The starting design is a 63-residue minibinder that lies against a Streptomyces protein of the DEAD/DEAH box helicase family, or possibly one domain of it. All structures and binding changes described here are computed, and none has been confirmed by measurement.

Target sequence: MAVKLRDHQIEAVDAIVRGFDIPPGGIPFNGLRGQVHAACGTGKTIIAAASAKRLVPKGRILVLVPTLDLLAQTVKAWHDAGHKGPAVAVCSLQDDPELWNLKVRSTTNPVQLALWHGTGPVTIYATYASLPVLAEAFEGAYGQKLDPVDLACVDEAHRTSGSMGKAWADIHDQTVIPAYRRLYLTATPR

Starting binder: MKRSRASRELIGEIEDGDHRIYALRDEEGKIMLLLFSTGPEPPKEEFVRRFYREFRRRYRRRR

Predicted complex (target, then binder):
């Protein structure tokens, strides 16, 4: 089943793909960074999933969301948008019916994450609270390490600025969360 | 500020140093901003807010 994009969503995806073009000097050490500022109801999640399909047709994607409710919804939305390859959830959910139906395993163990998906194509869905698990997995232990991602998507980025400041700083940090491209989804400014 | 050609939904493009900014309209006519940079930090909110107001002012009266 394919999700049909609205006209403004198609234009946004085209602009995002173009905005992430590799500059003449190559991808900088800190990666390429992008932000989408759009009103509620614009379909930012669908825009991100469609952009990821074009930017990373076969590769490694990280999707960060602020809550467990949004994680389950996001997994479903990305699956419907065509992300039907290997996937894993980094979160405290156990036996969630939606994740089970979509064949998405969950874990909070960084070594297990690296054993399952250290290399190769994967979509990793995680809550912001799981950033320490991700950081540990990317750092590696016991000969198991999570390879860098081609694209990291940070959904609802405007919701994390206050109480999650230190954990939020880690998502920007290439040495903690290595990503060639980062895409932030946030509300329009006031 | 670099002048840009608008596409069907793209209403503006600005290139300023390490930043590229695209402006689009959603189906309700509201402005959507897409910002791209090579720095390790996201652009400051004040910076984004300034460009958002500029595009709203520039294109408010199109009907």
């Amino acid at each position: 089943m394919a999700v049909k994009l609205r006209d403004h969503q198609i234009e946004a995806v085209d602009a995002i793909v173009r905005g992430f073009d590799i500059p003449p000097g190559g991808i900088p050490f800190n990666g390429l960074r992008g932000q989408v500022h759009a009103a509620c109801g614009t379909g930012k999640t669908i825009i991100a999933a469609a952009s990821a399909k074009r930017l990373v047709p076969k590769g490694r994607i990280l999707v960060l969301v602020p809550t467990l409710d949004l994680l389950a919804q996001t997994v479903k939305a990305w699956h419907d948008a065509g992300h039907k390859g290997p996937a894993v959830a980094v979160c405290s959910l156990q036996d969630d019916p939606e994740l089970w139906n979509l064949k998405v395993r969950s874990t909070t163990n960084p070594v297990q994450l690296a054993l399952w998906h250290g290399t190769g194509p994967v979509t990793i869905y995680a809550t912001y609270a799981s950033l320490p698990v991700l950081a540990e997995a990317f750092e590696g232990a016991y000969g198991q390490k999570l390879d860098p991602v081609d694209l990291a998507c940070v959904d609802e980025a405007h919701r994390t600025s206050g109480s999650m400041g230190k954990a939020w700083a880690d998502i920007h940090d290439q040495t903690v969360i290595p990503a060639y491209r980062r895409l932030y989804l946030t509300a329009t400014p006031r | 500020m670099k002048r840009s050609r608008a596409s069907r939904e793209l209403i503006g493009e600005i290139e300023d140093g390490d930043h590229r900014i695209y402006a689009l309209r959603d189906e309700e006519g509201k402005i959507m901003l897409l910002l791209f940079s090579t720095g390790p930090e996201p652009p400051k909110e004040e910076f984004v807010r300034r460009f958002y107001r500029e595009f709203r002012r520039r294109y408010r009266r199109r009907r």

The binder's third strand pairs with a target strand, making backbone hydrogen bonds from Leu33, Leu35 and Ser37 to the target's His37, Gln35 and Arg33. Binder residues Tyr22, Leu24, Leu34 and Phe36 cover a neighbouring helical stretch of the target, from Glu11 to Phe20, while the binder's own helix reaches the target loop around Pro189. Each mutant is built on and compared with the template, meaning the best design so far.

Q: Does tyrosine 22 to phenylalanine favour predicted binding or disfavour it?

A: Favours it, by prediction, and this mutant becomes the template. In the binder's second strand, Tyr22 touches only the target's Gly19, whereas Phe22 also meets Ala15 and Arg18. Without its hydroxyl, the ring probably settles more easily against this largely nonpolar helix face, although the binder's Leu34 loses touch with Ile16.

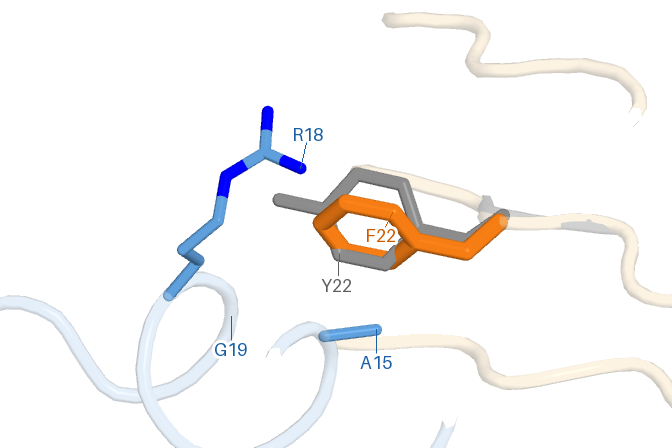
Tyrosine 22 to phenylalanine beside target Ala15, Arg18 and Gly19, with the old side chain gray, the new one orange and target residues blue. Throughout, dashed lines are the polar contacts of just the one model drawn; the text goes by what most predictions agree on, which may be fewer bonds.

Q: True or false: the leucine 35 to histidine mutant is predicted to bind less tightly than the template.

A: False; predicted binding is roughly equal, so the template stays. Both residues hydrogen-bond to the target's Gln35 through the backbone, which may explain why the swap is tolerated.

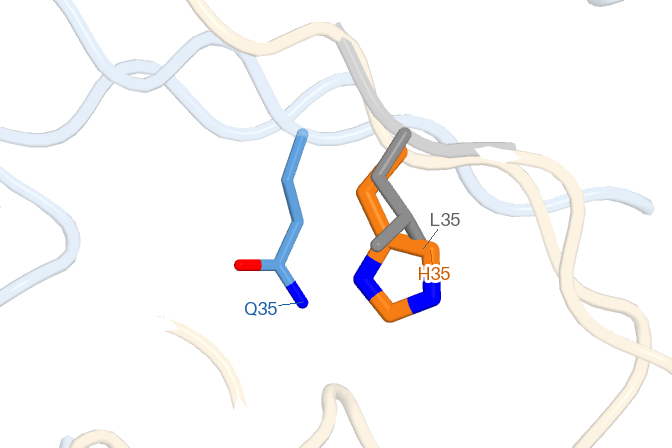
Leucine 35 to histidine, with target Gln35.

Q: Would leucine 35 to phenylalanine, tyrosine 52 to valine and arginine 56 to leucine together be expected to raise or lower binding?

A: Neither, by prediction, and none is kept. Phe35 retains the backbone bond and adds contact with the target's His37. In the binder's helix, Val52 gives up the tyrosine's contacts with target Thr188 and Pro189, and position 56 has no lasting contact either way. Gains and losses may cancel, but they cannot be separated here.

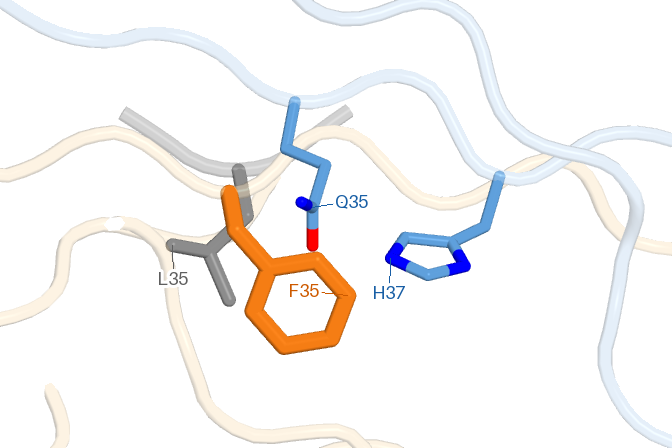
Leucine 35 to phenylalanine, with target Gln35 and His37.

Q: True or false: with proline 42 to phenylalanine, the binder is no longer expected to bind as well as the template.

A: False; it is modelled to bind about as well, and proline stays. This loop proline only grazes the target's Arg33, while phenylalanine reaches Arg33, Gln35, His172 and Tyr184. Touching more of the target does not necessarily bring a predicted gain.

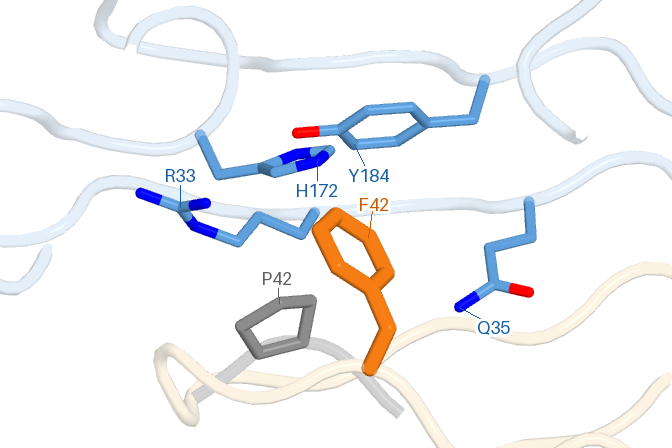
Proline 42 to phenylalanine among target Arg33, Gln35, His172 and Tyr184.

Q: What's the verdict on leucine 34 to proline?

A: Strongly unfavourable in the prediction, and it is discarded. The template's Leu34 rests against the target's Ala12 and Val36, but the mutant cannot be placed reliably. Proline lacks a backbone NH and fits strands poorly, so it probably distorts the pairing strand as well as removing leucine's hydrophobic reach.

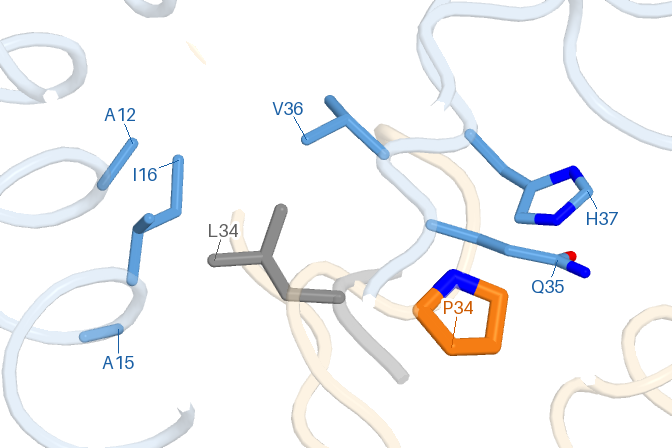
Leucine 34 to proline, laid onto the template's pose, with target Ala12, Ala15, Ile16 and Val36.

Q: Would you expect arginine 20 to tyrosine to help the binder engage the target?

A: No, predicted engagement seems unaffected, and the template stands. The binder's Arg20, in its second strand, lies near the target's similarly charged Arg18. Tyrosine removes that pairing but hardly reaches Arg18, suggesting the repulsion costs little.

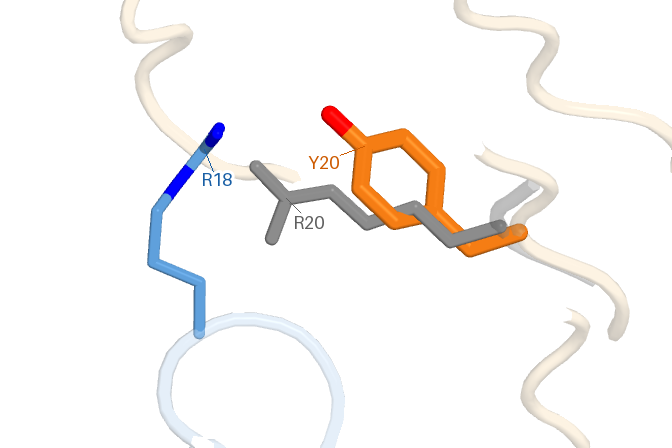
Arginine 20 to tyrosine, with target Arg18.

Q: Does proline 40 to histidine favour computed binding or disfavour it?

A: Neither, the model suggests, so it is not adopted. Pro40, in a binder loop, brushes the target's Asn30. His40 makes a backbone hydrogen bond to the target's Arg33, but proline makes one too in the starting design, so this offers little new.

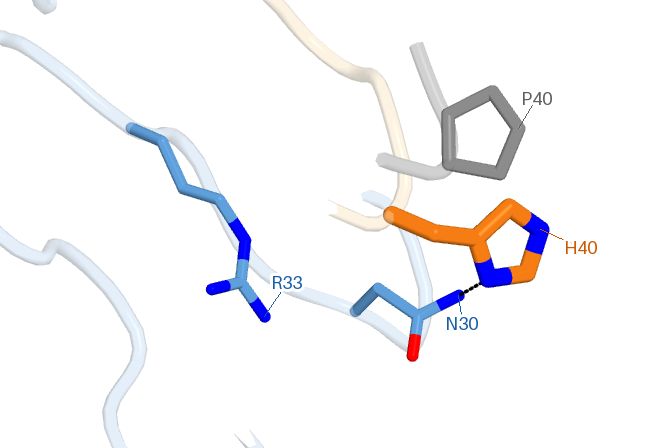
Proline 40 to histidine, with target Asn30 and Arg33.

Q: True or false: combining glutamate 13 to aspartate, isoleucine 31 to lysine and leucine 34 to lysine weakens modelled binding.

A: True; predicted binding is far weaker, and all are dropped. No dependable bound arrangement emerges. In the template, Glu13 forms a salt bridge with target Arg18, Ile31 skims His37 and Thr188, and Leu34 meets Ala12 and Val36. Burying a lysine at 34 is a plausible cause, though the other mutations may contribute.

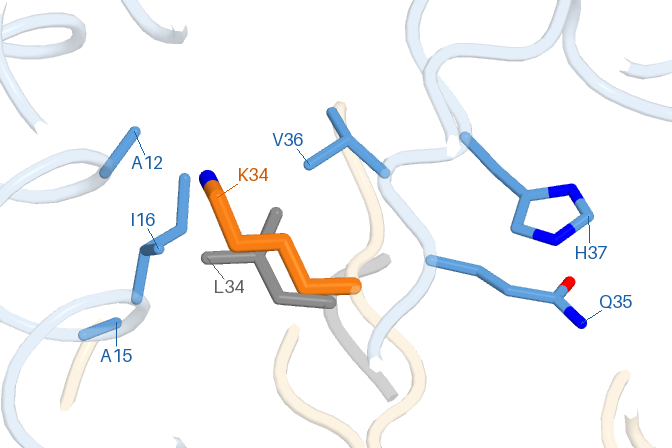
Leucine 34 to lysine, with target Ala12, Ala15, Ile16 and Val36.

Q: Would glutamate 9 to arginine be expected to raise or lower binding?

A: Raise it, the prediction says, making this the new template. Glu9 sits in a binder loop against the target's Asp7, His8 and Glu11, a negative charge beside an acidic patch. Arg9 stays against His8 and Glu11 and adds a backbone hydrogen bond to Glu11. The charge reversal probably relieves repulsion, although no salt bridge appears.

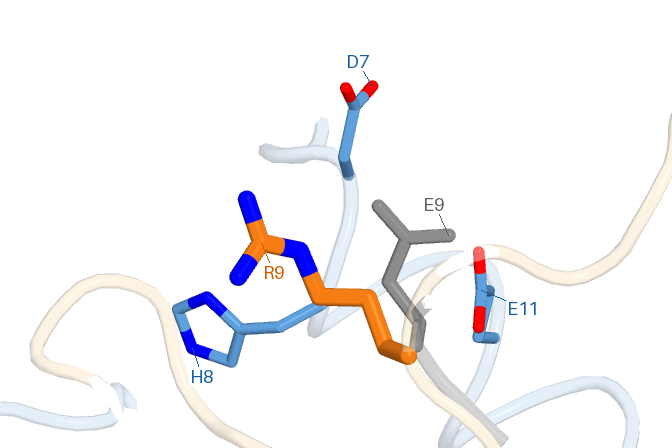
Glutamate 9 to arginine, with target Asp7, His8 and Glu11.

Q: True or false: with arginine 8 to tyrosine, the binder is no longer predicted to bind as well.

A: False; computed binding is about level, and arginine remains. Arg8 makes a backbone hydrogen bond to the target's Glu11. Tyr8 instead bonds backbone to backbone with target His8 and touches Thr42, while the binder's Arg9 loses its bond to Glu11. The loop seems to trade one set of contacts for another.

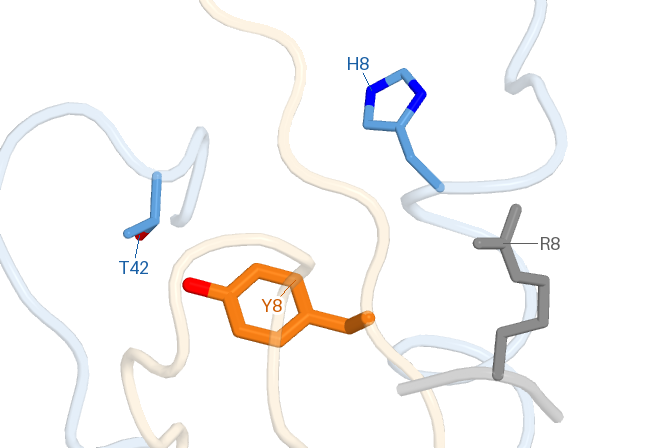
Arginine 8 to tyrosine, with the old binder laid onto the new pose, beside target His8 and Thr42.

Q: What's the verdict on glutamate 27 to aspartate?

A: Neutral by prediction, leaving the template as it is. Either acid in this binder loop forms a salt bridge with the target's Arg6 and touches His8. Aspartate adds hydrogen bonds to His8 but loses the snug contact with Arg6, apparently an even exchange.

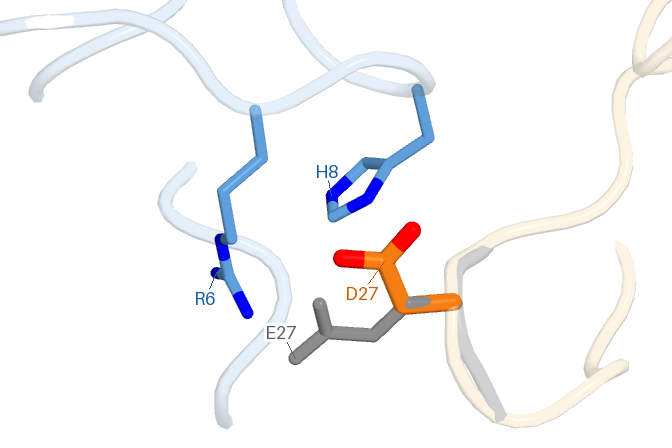
Glutamate 27 to aspartate, with target Arg6 and His8.

Q: Would you expect phenylalanine 36 to leucine to help the binder engage the target?

A: No, it is predicted to hinder engagement severely, and is rejected. From the pairing strand, Phe36 spans the target's Ile16, Gly19, Phe20 and Gly34. With leucine, the binder's position becomes uncertain. Glycines leave room that a broad ring can fill, and leucine, though hydrophobic, is probably too small.

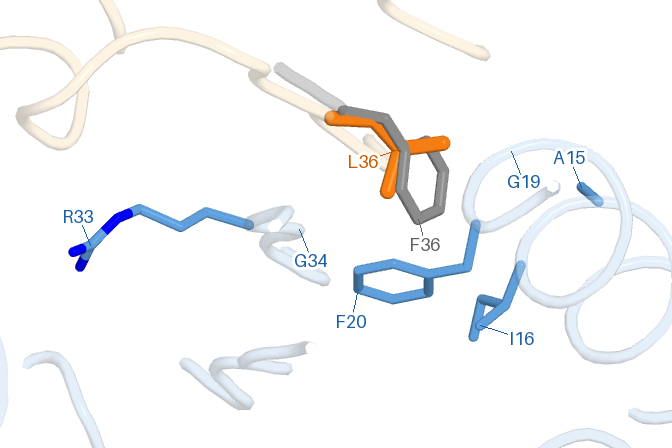
Phenylalanine 36 to leucine, with target Ile16, Gly19, Phe20 and Gly34.

Q: Does lysine 30 to glutamine favour predicted binding or disfavour it?

A: Neither, it seems from the model, and it is not carried forward. Lys30, in the third strand, only just reaches the target's Ala39, and glutamine makes no persistent contact. There is probably little here to lose.

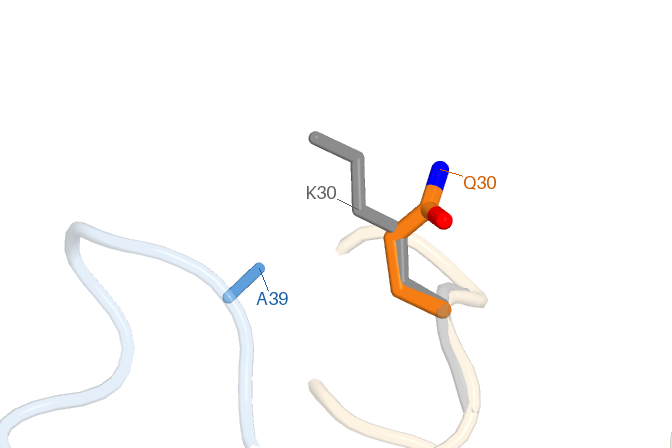
Lysine 30 to glutamine, with target Ala39.

Q: True or false: isoleucine 31 to arginine, phenylalanine 36 to leucine and arginine 49 to glutamine together loosen computed binding.

A: True; predicted binding falls sharply, and the template is retained. The model finds no convincing fit. In the template, Ile31 has only slight contacts, while Arg49 touches the target's Pro189 and hydrogen-bonds to the backbone of Arg190. Leucine at 36 causes a similar collapse alone, so this mutant says little about the other two mutations.

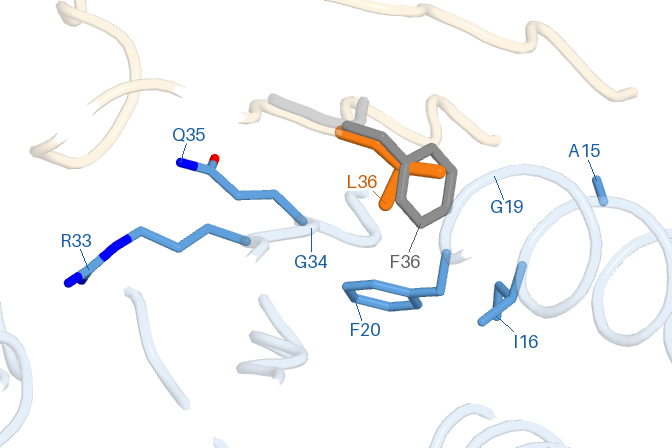
Phenylalanine 36 to leucine in the triple mutant, with target Ile16, Gly19, Phe20 and Gly34.

Q: Would leucine 35 to tyrosine be expected to raise or lower binding?

A: Lower it, according to the prediction, so leucine stays. Tyr35 keeps the backbone bond to the target's Gln35 but loses the contact with His37 that leucine makes in this template. Tyrosine may be too long here, though the contacts do not settle why it fares worse than the other rings tried.

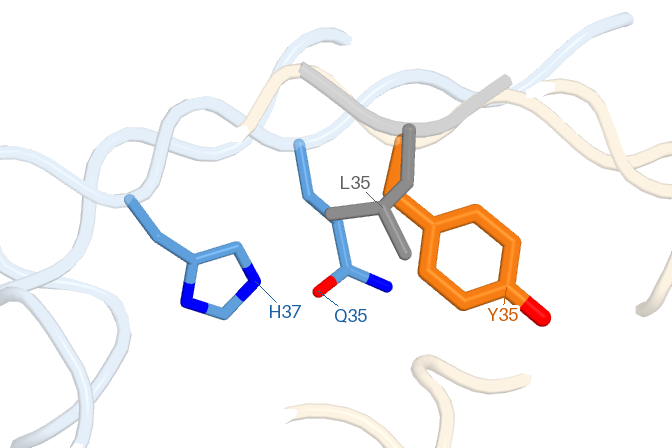
Leucine 35 to tyrosine, with target Gln35 and His37.

Q: True or false: with leucine 35 to valine, the binder is no longer expected to bind as well.

A: False; it is predicted to bind better and becomes the template. Valine also keeps the Gln35 bond and loses the His37 contact, so that loss cannot by itself explain the tyrosine result. The binder's Leu34 gains target Ala15 and Ile16, but it does so in some neutral mutants too. Compact, beta-branched valine may simply steady the strand without crowding it.

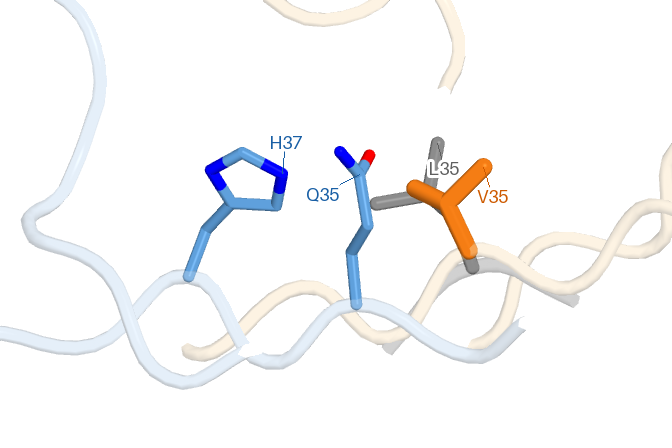
Leucine 35 to valine, with target Gln35 and His37.

Q: What's the verdict on arginine 25 to isoleucine, lysine 30 to glutamate and glycine 39 to glutamate together?

A: Favourable: predicted binding improves, and all three are kept. Ile25, like the arginine before it, scarcely meets the target's His8. Glu30 loses the faint contact with Ala39, and Glu39 only brushes Arg33, where glycine made a backbone hydrogen bond. Elsewhere, the binder's Phe22 regains target Ala15 and its Val48 reaches Pro189. These contacts do not clearly explain the gain, and no single mutation can be credited.

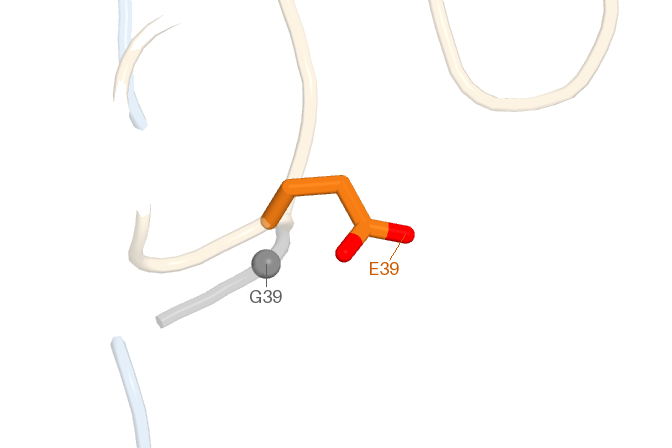
Glycine 39 to glutamate, with no target residue close enough to be drawn.

This last template is the best design overall, with a confidently modelled interface and far better predicted binding than the start. It carries Arg9, Phe22, Ile25, Glu30, Val35 and Glu39.

Final binder: MKRSRASRRLIGEIEDGDHRIFALIDEEGEIMLLVFSTEPEPPKEEFVRRFYREFRRRYRRRR

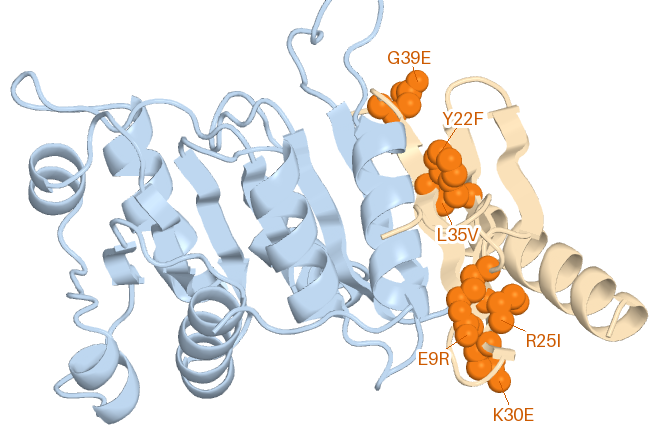
The final complex, with the target pale blue, the binder pale orange and side chains that differ from the start as orange spheres.

For this target, the predictions favour a binder whose residues 33, 35 and 37 pair with the target's exposed strand, with compact valine at 35. They favour leucine at 34 and phenylalanine at 22 and 36 to cover the nonpolar surface around target Ala15, Ile16 and Gly19. Near the target's Asp7 and Glu11, arginine at binder position 9 is preferred to glutamate, while either acid at 27 can pair with target Arg6. Binder positions 8, 20, 40 and 42 tolerate the rings tried there without predicted benefit. The changes to avoid are proline at 34, and probably a charge there too, tyrosine at 35, and shrinking the ring at 36 to leucine.